User: The target is a MarR family transcriptional regulator from Haloferax. Its site for this antibody Fv spans the N-terminal loop, parts of the helices and the C-terminal strands.

Target: MTPEQGGHTPLSPRAKQAFEHLQPIIDEYESGMPVTDARQQLQSADQDPDAVDELLNKGYLYEVEGRVYVT

Starting Fv: VH: QVQLQQSGPRLVRPSQTLSLTCAISGDSIDKNFSAWSWIRQSPSRGLEWLGRTLLRLEWTNDYAVSVKSRITVNPDTSRNQFTLQLNSVTPEDTALYYCARLLREIERRGAIFDYWGQGTLVTVSS VL: QSALTQPASVSGSPGQSITISCTGTSSDVGRSGLVSWYQQHPDKAPKVLLYEATKRPSGVSSRFSGSKSGNTASLTISGLQAEDQADYHCSSFIGGGRWVFGGGTKLTVL

A model of the two together, with the target as the first chain:
Amino acid sequence: MTPEQGGHTPLSPRAKQAFEHLQPIIDEYESGMPVTDARQQLQSADQDPDAVDELLNKGYLYEVEGRVYVT
Amino acid sequence: QVQLQQSGPRLVRPSQTLSLTCAISGDSIDKNFSAWSWIRQSPSRGLEWLGRTLLRLEWTNDYAVSVKSRITVNPDTSRNQFTLQLNSVTPEDTALYYCARLLREIERRGAIFDYWGQGTLVTVSS
Amino acid sequence: QSALTQPASVSGSPGQSITISCTGTSSDVGRSGLVSWYQQHPDKAPKVLLYEATKRPSGVSSRFSGSKSGNTASLTISGLQAEDQADYHCSSFIGGGRWVFGGGTKLTVL
């Protein structure tokens, strides 16, 4: 991955939608949200659960021991 | 090589506002892999995380509960720097103030404070 | 008052192993594996030794190791050397984008 100058890593439309949905929910978790719960949240909202992978790969979410965080 | 260079006054009177600046070289403040943080250190309390600013979809700030009513951290993308403002200071705010980068990349190092400024000793005294 | 409890000081002789504890609660150290350790020499900024409780960044000696059980994280320094004399700080993610540090431990090498 090569950092871009003067900007943040862009998200696809599906990943942007997913992050906007997940971030407030993850922020309420005391111990992080299980990755499986994050995918299910997206599916329940008629979004693509695989968007979690793009968010992880682009640094919008951080995974430790099966749980995701917005750090 | 990332470097954080601090500047700002070292003596502040009680009830005034403490203001510090952290200039970034070797990295861009508006990247989403990092959060830009202020941490202070005193003999009695050790290291104390104060707050941060970062850009994801939009600029967001997170502050320690102990100072959230008095603190503001602002990015300045045109100058590639960020600032600390701490209002209504008392002598208990006397400390060595650091800016630091929190690296948040998932595939590299996890969440660590990997680059720190040189520190600014701020004395709050009459 | 620091959010995380560390011993104020610890000492050891060259070649020995020492362990520094960092005790918090289920809301911080017990919340996740996002616990880090920092070494600080006099008049210098802290430098990361461990992250995710047990992992070493590139360039950090394997003499530094970490563990975490429940609400307590530990830093172990084996083969103690004079240059290890420094202050040691733990930190933990506490959710909501926020972080806390321990009170710090002064290590003296005798």
């Amino acid at each position: 991955m090569t950092p871009e100058q003067g900007g943040h890593t862009p998200l696809s439309p599906r990943a942007k939608q997913a992050f906007e949905h997940l971030q407030p929910i993850i922020d309420e978790y005391e111990s992080g949200m299980p990755v499986t719960d994050a995918r299910q949240q997206l599916q329940s909202a008629d979004q693509d659960p695989d968007a979690v992978d793009e968010l992880l790969n682009k640094g919008y979410l951080y995974e430790v021991e099966g749980r995701v965080y917005v750090t | 090589q990332v470097q954080l260079q601090q500047s700002g006054p070292r003596l502040v009177r009680p009830s005034q506002t403490l203001s510090l600046t952290c200039a970034i070289s070797g990295d861009s403040i508006d990247k989403n892999f990092s959060a830009w943080s202020w941490i202070r250190q005193s003999p009695s309390r050790g290291l104390e995380w104060l707050g941060r600013t970062l850009l994801r979809l939009e600029w967001t700030n997170d502050y320690a509960v102990s100072v959230k009513s008095r603190i503001t951290v602002n990015p300045d993308t045109s100058r590639n720097q960020f600032t600390l403002q701490l209002n209504s200071v008392t002598p208990e705010d006397t400390a060595l103030y650091y800016c630091a980068r929190l690296l948040r990349e998932i595939e590299r190092r996890g969440a660590i404070f990997d680059y720190w400024g040189q520190g600014t000793l701020v004395t709050v005294s009459s | 008052q620091s959010a995380l409890t560390q011993p104020a000081s610890v000492s050891g002789s060259p070649g020995q192993s020492i362990t520094i504890s960092c005790t918090g609660t289920s809301s911080d150290v017990g919340r996740s594996g996002l616990v880090s350790w920092y070494q600080q020499h006099p008049d210098k900024a802290p430098k990361v030794l461990l992250y995710e409780a047990t992992k070493r960044p590139s360039g950090v000696s394997s003499r530094f190791s970490g563990s975490k059980s429940g609400n307590t994280a530990s830093l172990t320094i084996s083969g103690l050397q004079a240059e290890d004399q420094a202050d040691y700080h733990c930190s933990s993610f506490i959710g909501g984008g926020r972080w806390v540090f321990g009170g710090g431990t002064k290590l003296t090498v005798l």

How should I read the results?

Expert: All structures are computer models, and their binding effects are predicted, not measured. Numbering is sequential along each chain. Antibody residues are marked heavy-chain or light-chain, and the rest belong to the target. Each candidate is compared with the working design, the best so far.

User: What does heavy-chain R52Y do?

Expert: The arginine hydrogen-bonds to the backbone of target Thr71. With tyrosine, predicted binding is weaker. No reliable pose emerges, but a neutral ring may be a poor replacement for that flexible, charged donor.

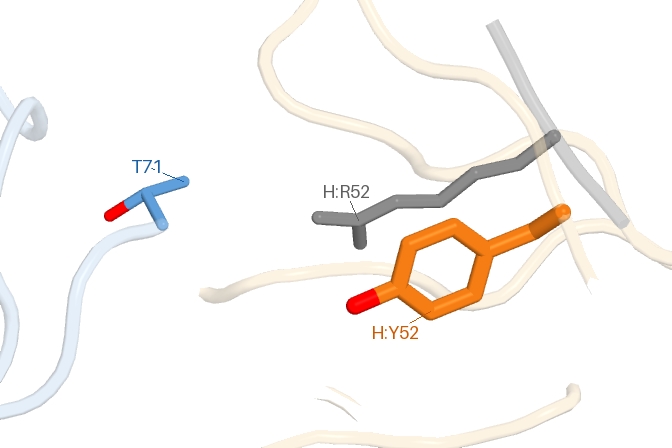
Heavy-chain R52Y beside target Thr71, with the old side chain gray, the new one orange and target residues blue. The close-ups each come from a single predicted structure, whose polar contacts are dashed; the text follows the consensus of the predictions, so the two can differ.

User: And heavy-chain S28H?

Expert: The serine has no consistent target contact. Predicted binding is about the same, probably because histidine finds no partner either, and the edit is not kept.

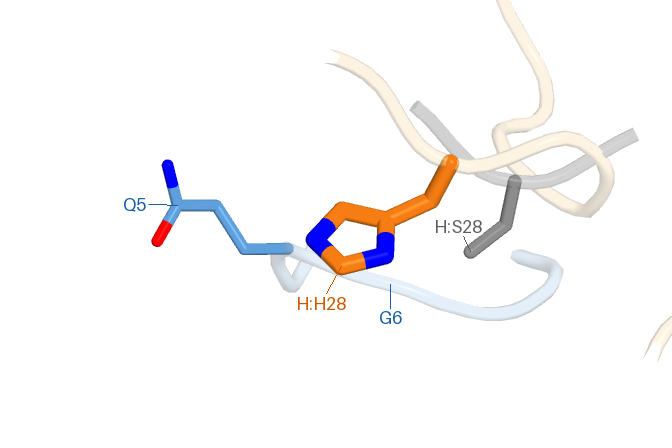
Heavy-chain S28H with target Gln5 and Gly6.

User: What about light-chain G33S + F93P?

Expert: The glycine grazes Val64, while the phenylalanine rests against Tyr69 and Thr71. The pair is predicted to destabilize the complex. Losing aromatic packing could matter, but the pose is uncertain and neither edit is isolated.

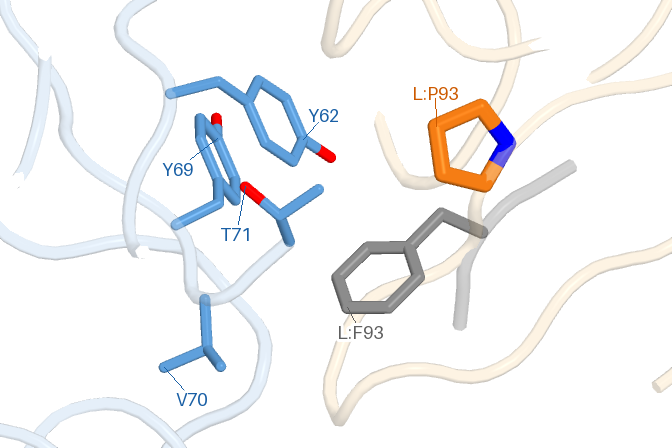
Light-chain F93P with target Tyr62, Tyr69 and Thr71.

User: Heavy-chain R108E + light-chain F93Y?

Expert: The arginine lacks a steady partner, and the phenylalanine meets Tyr69 and Thr71. The predicted effect is negative. Without a dependable pose, contacts cannot show whether the charge reversal or the added hydroxyl is responsible.

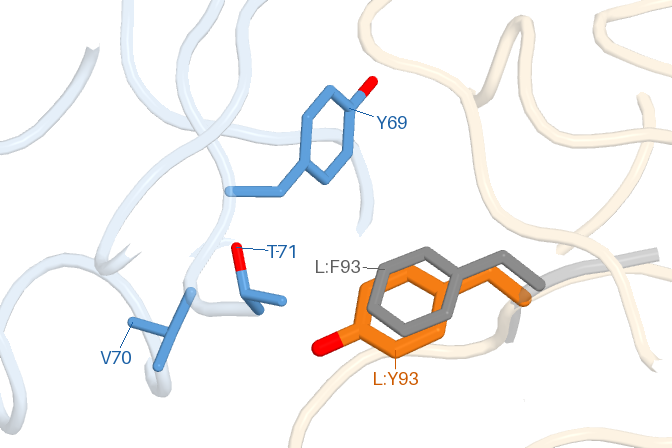
Light-chain F93Y with target Tyr69, Val70 and Thr71.

User: How does heavy-chain F33L + E105R fare?

Expert: The phenylalanine brushes Thr9, Lys58 and Gly59, while the glutamate makes no lasting contact. Predicted binding hardly changes, so the working design stays. Leucine skims Lys58 and Gly59, and arginine just reaches Gly59, apparently trading one marginal fit for another.

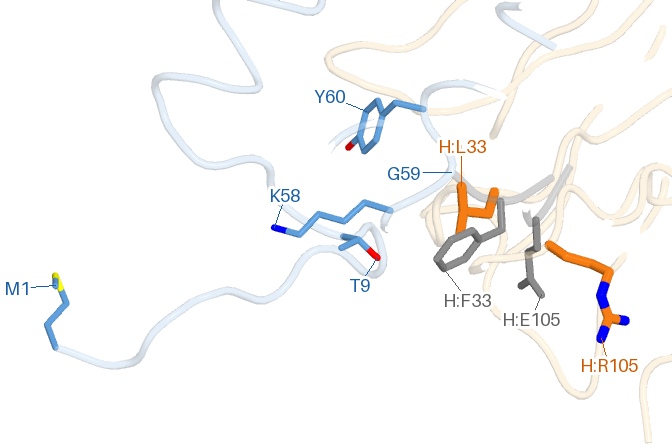
Heavy-chain F33L + E105R with target Thr9, Lys58 and Gly59.

User: Heavy-chain L102F + light-chain R31Y + light-chain F93P?

Expert: The leucine grazes Thr71, the arginine hydrogen-bonds to the Tyr29 and Glu30 backbones, and the phenylalanine contacts Tyr69 and Thr71. This candidate has weaker predicted binding and no trustworthy pose. Disturbing two light-chain contact points together is a plausible cause.

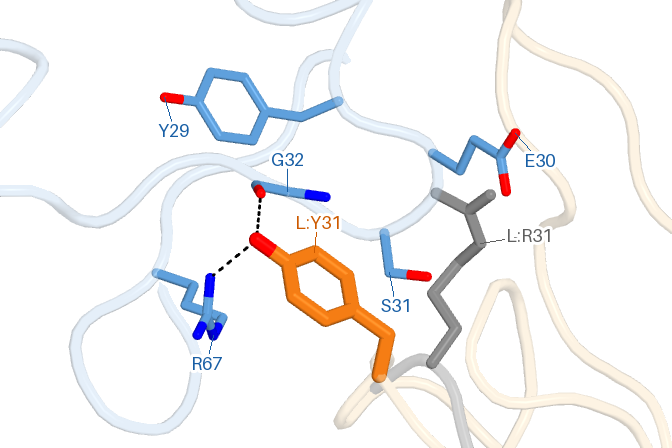
Light-chain R31Y with target Tyr29 and Glu30.

User: Heavy-chain R52S + R56I?

Expert: The first arginine bonds to the Thr71 backbone, and the second lies against Tyr60. Replacing both is predicted to destabilize the complex. The pose is unresolved, though shorter, neutral side chains may fail to reach those partners.

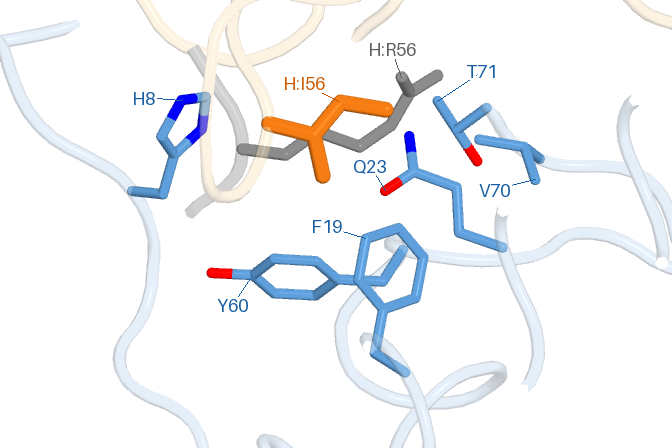
Heavy-chain R56I with target Phe19, Tyr60 and Thr71.

User: What happens with heavy-chain K31S?

Expert: The lysine sits against Gly7. Predicted binding is much stronger with serine, which enters the working design. Serine itself only grazes Gly7, but heavy-chain Ser28 now meets Gly6 and heavy-chain Asp30 meets Gly7. The aspartate's hydrogen bonding to His8 rearranges, and heavy-chain Asn32 loses one bond to Thr9. A smaller residue probably lets its neighbours settle against this glycine-rich target loop.

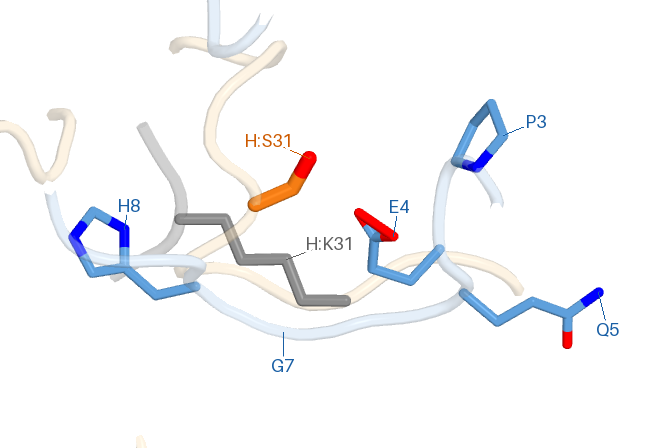
Heavy-chain K31S with target Gln5, Gly7 and His8.

User: Heavy-chain N32T + L55N?

Expert: The asparagine hydrogen-bonds to His8 and the backbones of Thr9 and Lys58, while the leucine leans on His8. The predicted effect is strongly negative. Threonine touches His8, Thr9 and Tyr60 without those bonds, the new asparagine still meets His8, and heavy-chain Asp30 loses its His8 bond. Packing seems unable to replace the polar network, although either edit could contribute.

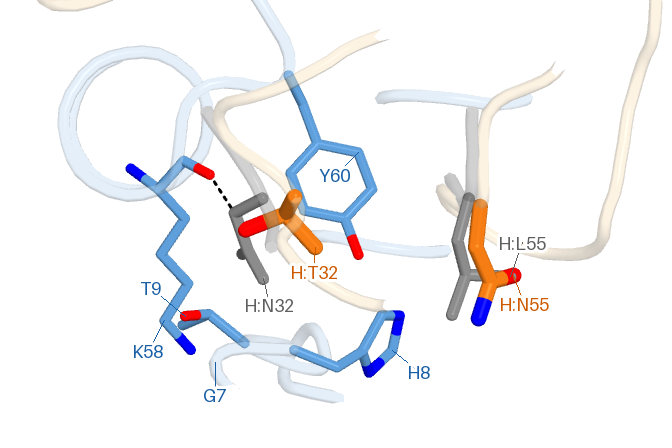
Heavy-chain N32T + L55N with target His8, Thr9 and Lys58.

User: Heavy-chain S31T + light-chain E52D?

Expert: The serine brushes Gly7, and the glutamate hydrogen-bonds to Tyr62. Here predicted binding is much weaker. Both replacements keep those contacts, yet heavy-chain Asp30 and Asn32 lose bonds to His8. Threonine's extra methyl may disturb the loop, but the shorter acid cannot be ruled out.

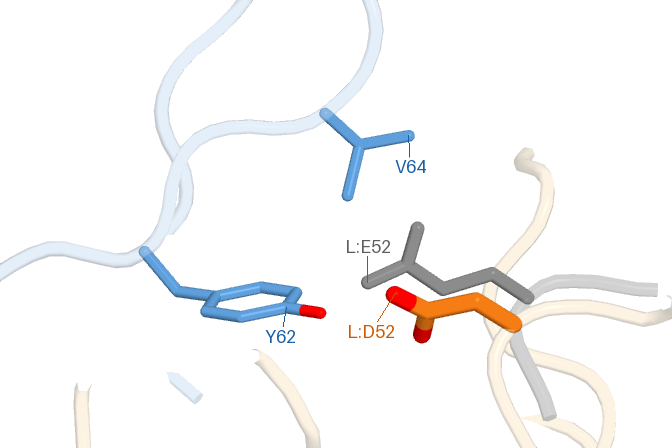
Light-chain E52D with target Tyr62 and Val64.

User: What about heavy-chain G110R + light-chain R31K?

Expert: The glycine skims Tyr62, and the light-chain arginine bonds to the Tyr29 and Glu30 backbones. The predicted effect is negative. Heavy-chain Arg109 and Arg110 gain backbone hydrogen bonds to Tyr62, while lysine holds only Glu30. Losing arginine's two-point grip, or glycine's flexibility, may outweigh the gains.

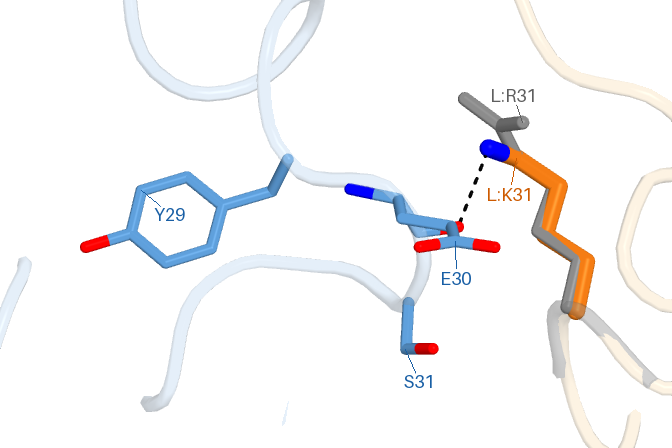
Light-chain R31K with target Tyr29, Glu30 and Ser31.

User: Heavy-chain D30Y + N32S?

Expert: The aspartate contacts Gly7 and bonds to His8, while the asparagine links His8, Thr9 and Lys58. These edits are predicted to destabilize the complex greatly. Tyrosine merely brushes the N-terminal loop, and serine touches Tyr60 but retains only the Lys58 bond. A thinner hydrogen-bond network is again the likely cost.

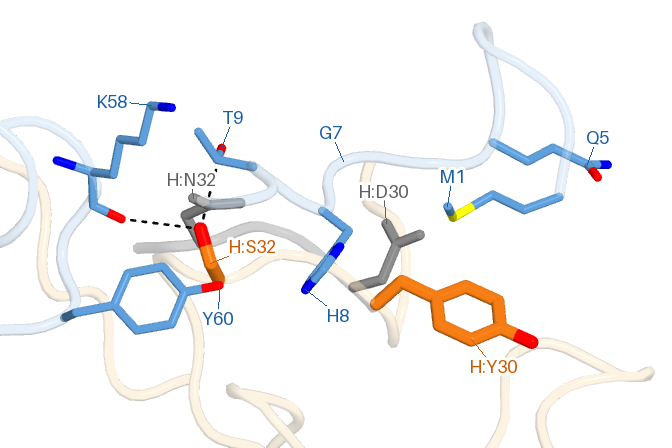
Heavy-chain D30Y + N32S with target Gly7, His8, Thr9 and Lys58.

User: What does heavy-chain R104H do?

Expert: The arginine bonds to the Gly59 backbone and rests on Thr71. Predicted binding is weaker. Histidine lies against Tyr62 and Thr71, while light-chain Glu52 loses its Tyr62 bond and light-chain Phe93 leaves Thr71. The ring appears to unsettle contacts on both chains.

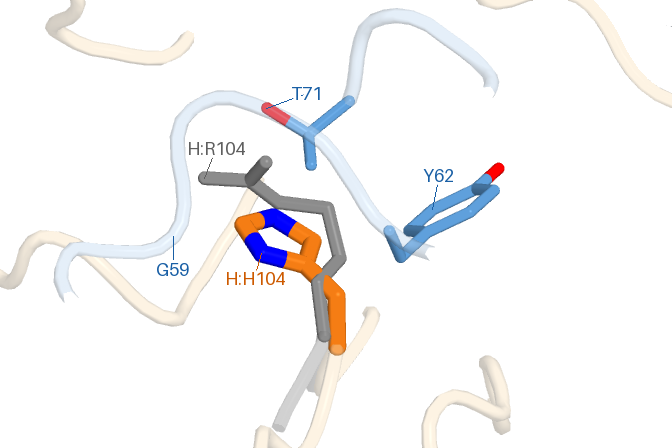
Heavy-chain R104H with target Gly59, Tyr62 and Thr71.

User: And heavy-chain R104H + heavy-chain I106A + light-chain G33A?

Expert: The arginine engages Gly59 and Thr71, the isoleucine meets Leu56, and the glycine grazes Val64. The predicted effect is positive, and all three edits carry forward. Histidine hydrogen-bonds to Thr71, heavy-chain Ala106 brushes Tyr62, and light-chain Ala33 meets Glu65. The backbone of heavy-chain Ala111 also gains a bond to Tyr62. Since histidine alone is unfavorable, one or both alanines probably allow a different fit.

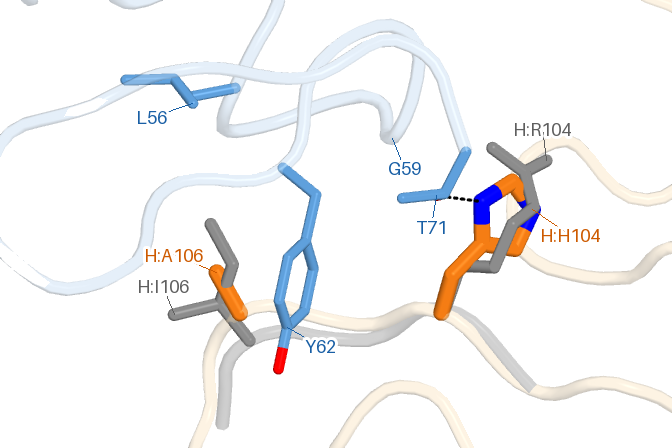
Heavy-chain R104H + I106A with target Leu56, Gly59, Tyr62 and Thr71.

User: Heavy-chain E105D + A111M?

Expert: The glutamate skims Tyr62, which the alanine both lies against and bonds through its backbone. This pair is predicted to stabilize the complex and joins the working design. Those contacts persist, heavy-chain Phe33 gains Asn57, and heavy-chain Arg56 adds bonds to Tyr60 and Thr71. Two His8 bonds and one Thr71 contact disappear, so the benefit may reflect an overall shift, attributable to neither edit alone.

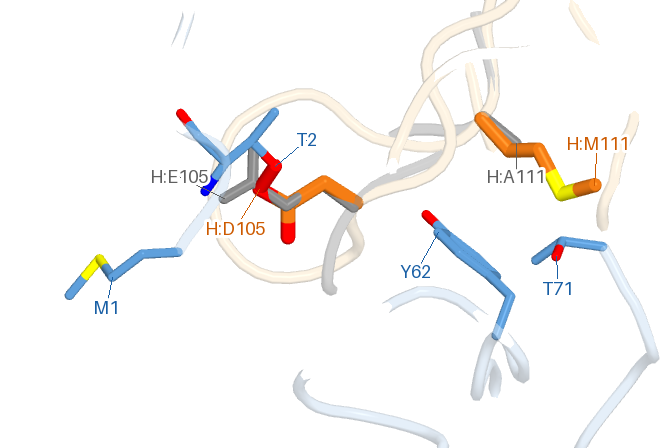
Heavy-chain E105D + A111M with target Tyr62 and Thr71.

User: How about light-chain V29A?

Expert: The valine has no regular target partner. The predicted effect is roughly neutral, and valine stays. Alanine also lacks a partner, while nearby changes may cancel: light-chain Asp28 gains target Ser31, light-chain Arg31 trades its Tyr29 bond for a Glu30 salt bridge, and light-chain Ser32 leaves Tyr69.

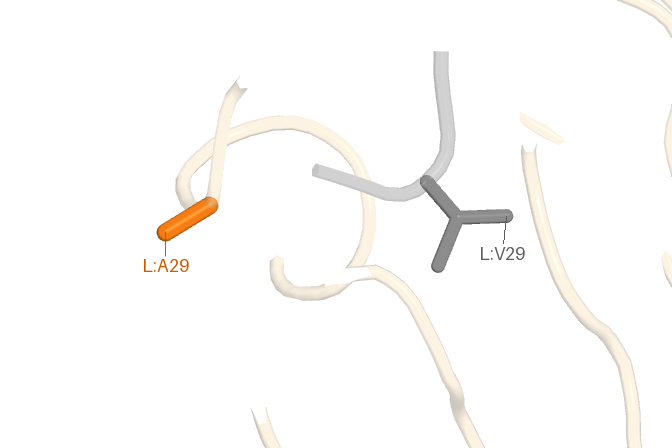
Light-chain V29A, with the old binder laid onto the new pose.

User: Heavy-chain R52L + E107V?

Expert: The arginine bonds to the Thr71 backbone, and the glutamate has no stable contact. Predicted binding is weaker. Leucine loses touch with the target, valine only grazes Leu56 and Asn57, and heavy-chain Arg56 exchanges its Tyr60 bond for contact with Val70. The missing arginine probably matters, as in its earlier replacements.

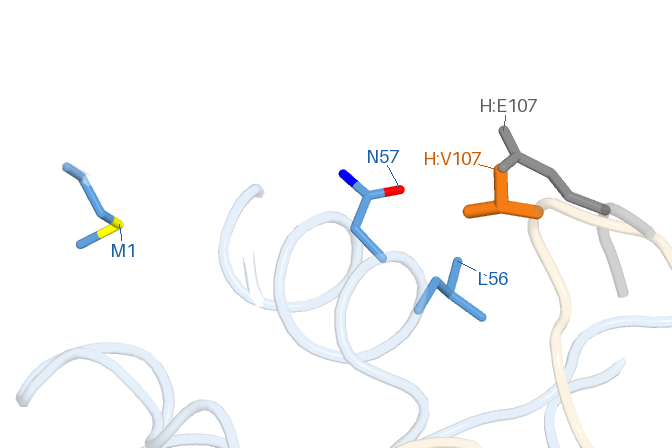
Heavy-chain E107V with target Leu56 and Asn57.

User: Which design comes out best?

Expert: It carries heavy-chain K31S + R104H + E105D + I106A + A111M and light-chain G33A. Its predicted binding is much stronger than the start's, with a confidently modelled interface.

Final Fv: VH: QVQLQQSGPRLVRPSQTLSLTCAISGDSIDSNFSAWSWIRQSPSRGLEWLGRTLLRLEWTNDYAVSVKSRITVNPDTSRNQFTLQLNSVTPEDTALYYCARLLHDAERRGMIFDYWGQGTLVTVSS VL: QSALTQPASVSGSPGQSITISCTGTSSDVGRSALVSWYQQHPDKAPKVLLYEATKRPSGVSSRFSGSKSGNTASLTISGLQAEDQADYHCSSFIGGGRWVFGGGTKLTVL

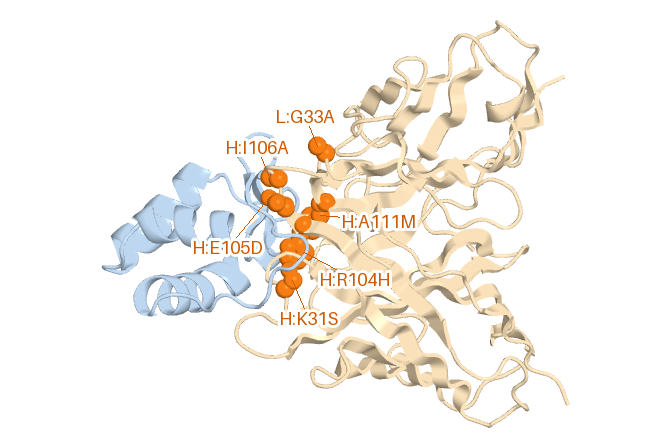
The final complex, with the target pale blue, the binder pale orange and changed side chains as orange spheres.

User: What does this target want from a binder?

Expert: At the N-terminal loop, the predictions favor a small serine at heavy-chain 31, flanked by hydrogen-bonding heavy-chain Asp30 and Asn32. Long donors, heavy-chain Arg52 and Arg56, reach the Thr71 backbone, while hydrophobic heavy-chain Leu57 covers the helix around Phe19.

Along the strands, they favor packing and hydrogen bonds to Tyr62 from heavy-chain Met111 and light-chain Glu52, with nonpolar light-chain Leu34 and Phe93 against Tyr69. Light-chain Arg31 holds the loop at Tyr29 and Glu30. Heavy-chain His104 is favored only alongside its companion edits.

The predictions argue against replacing heavy-chain Arg52 or enlarging heavy-chain Ser31. Less certainly, because those edits come in combinations, they also discourage changing heavy-chain Asn32, light-chain Arg31 or light-chain Phe93.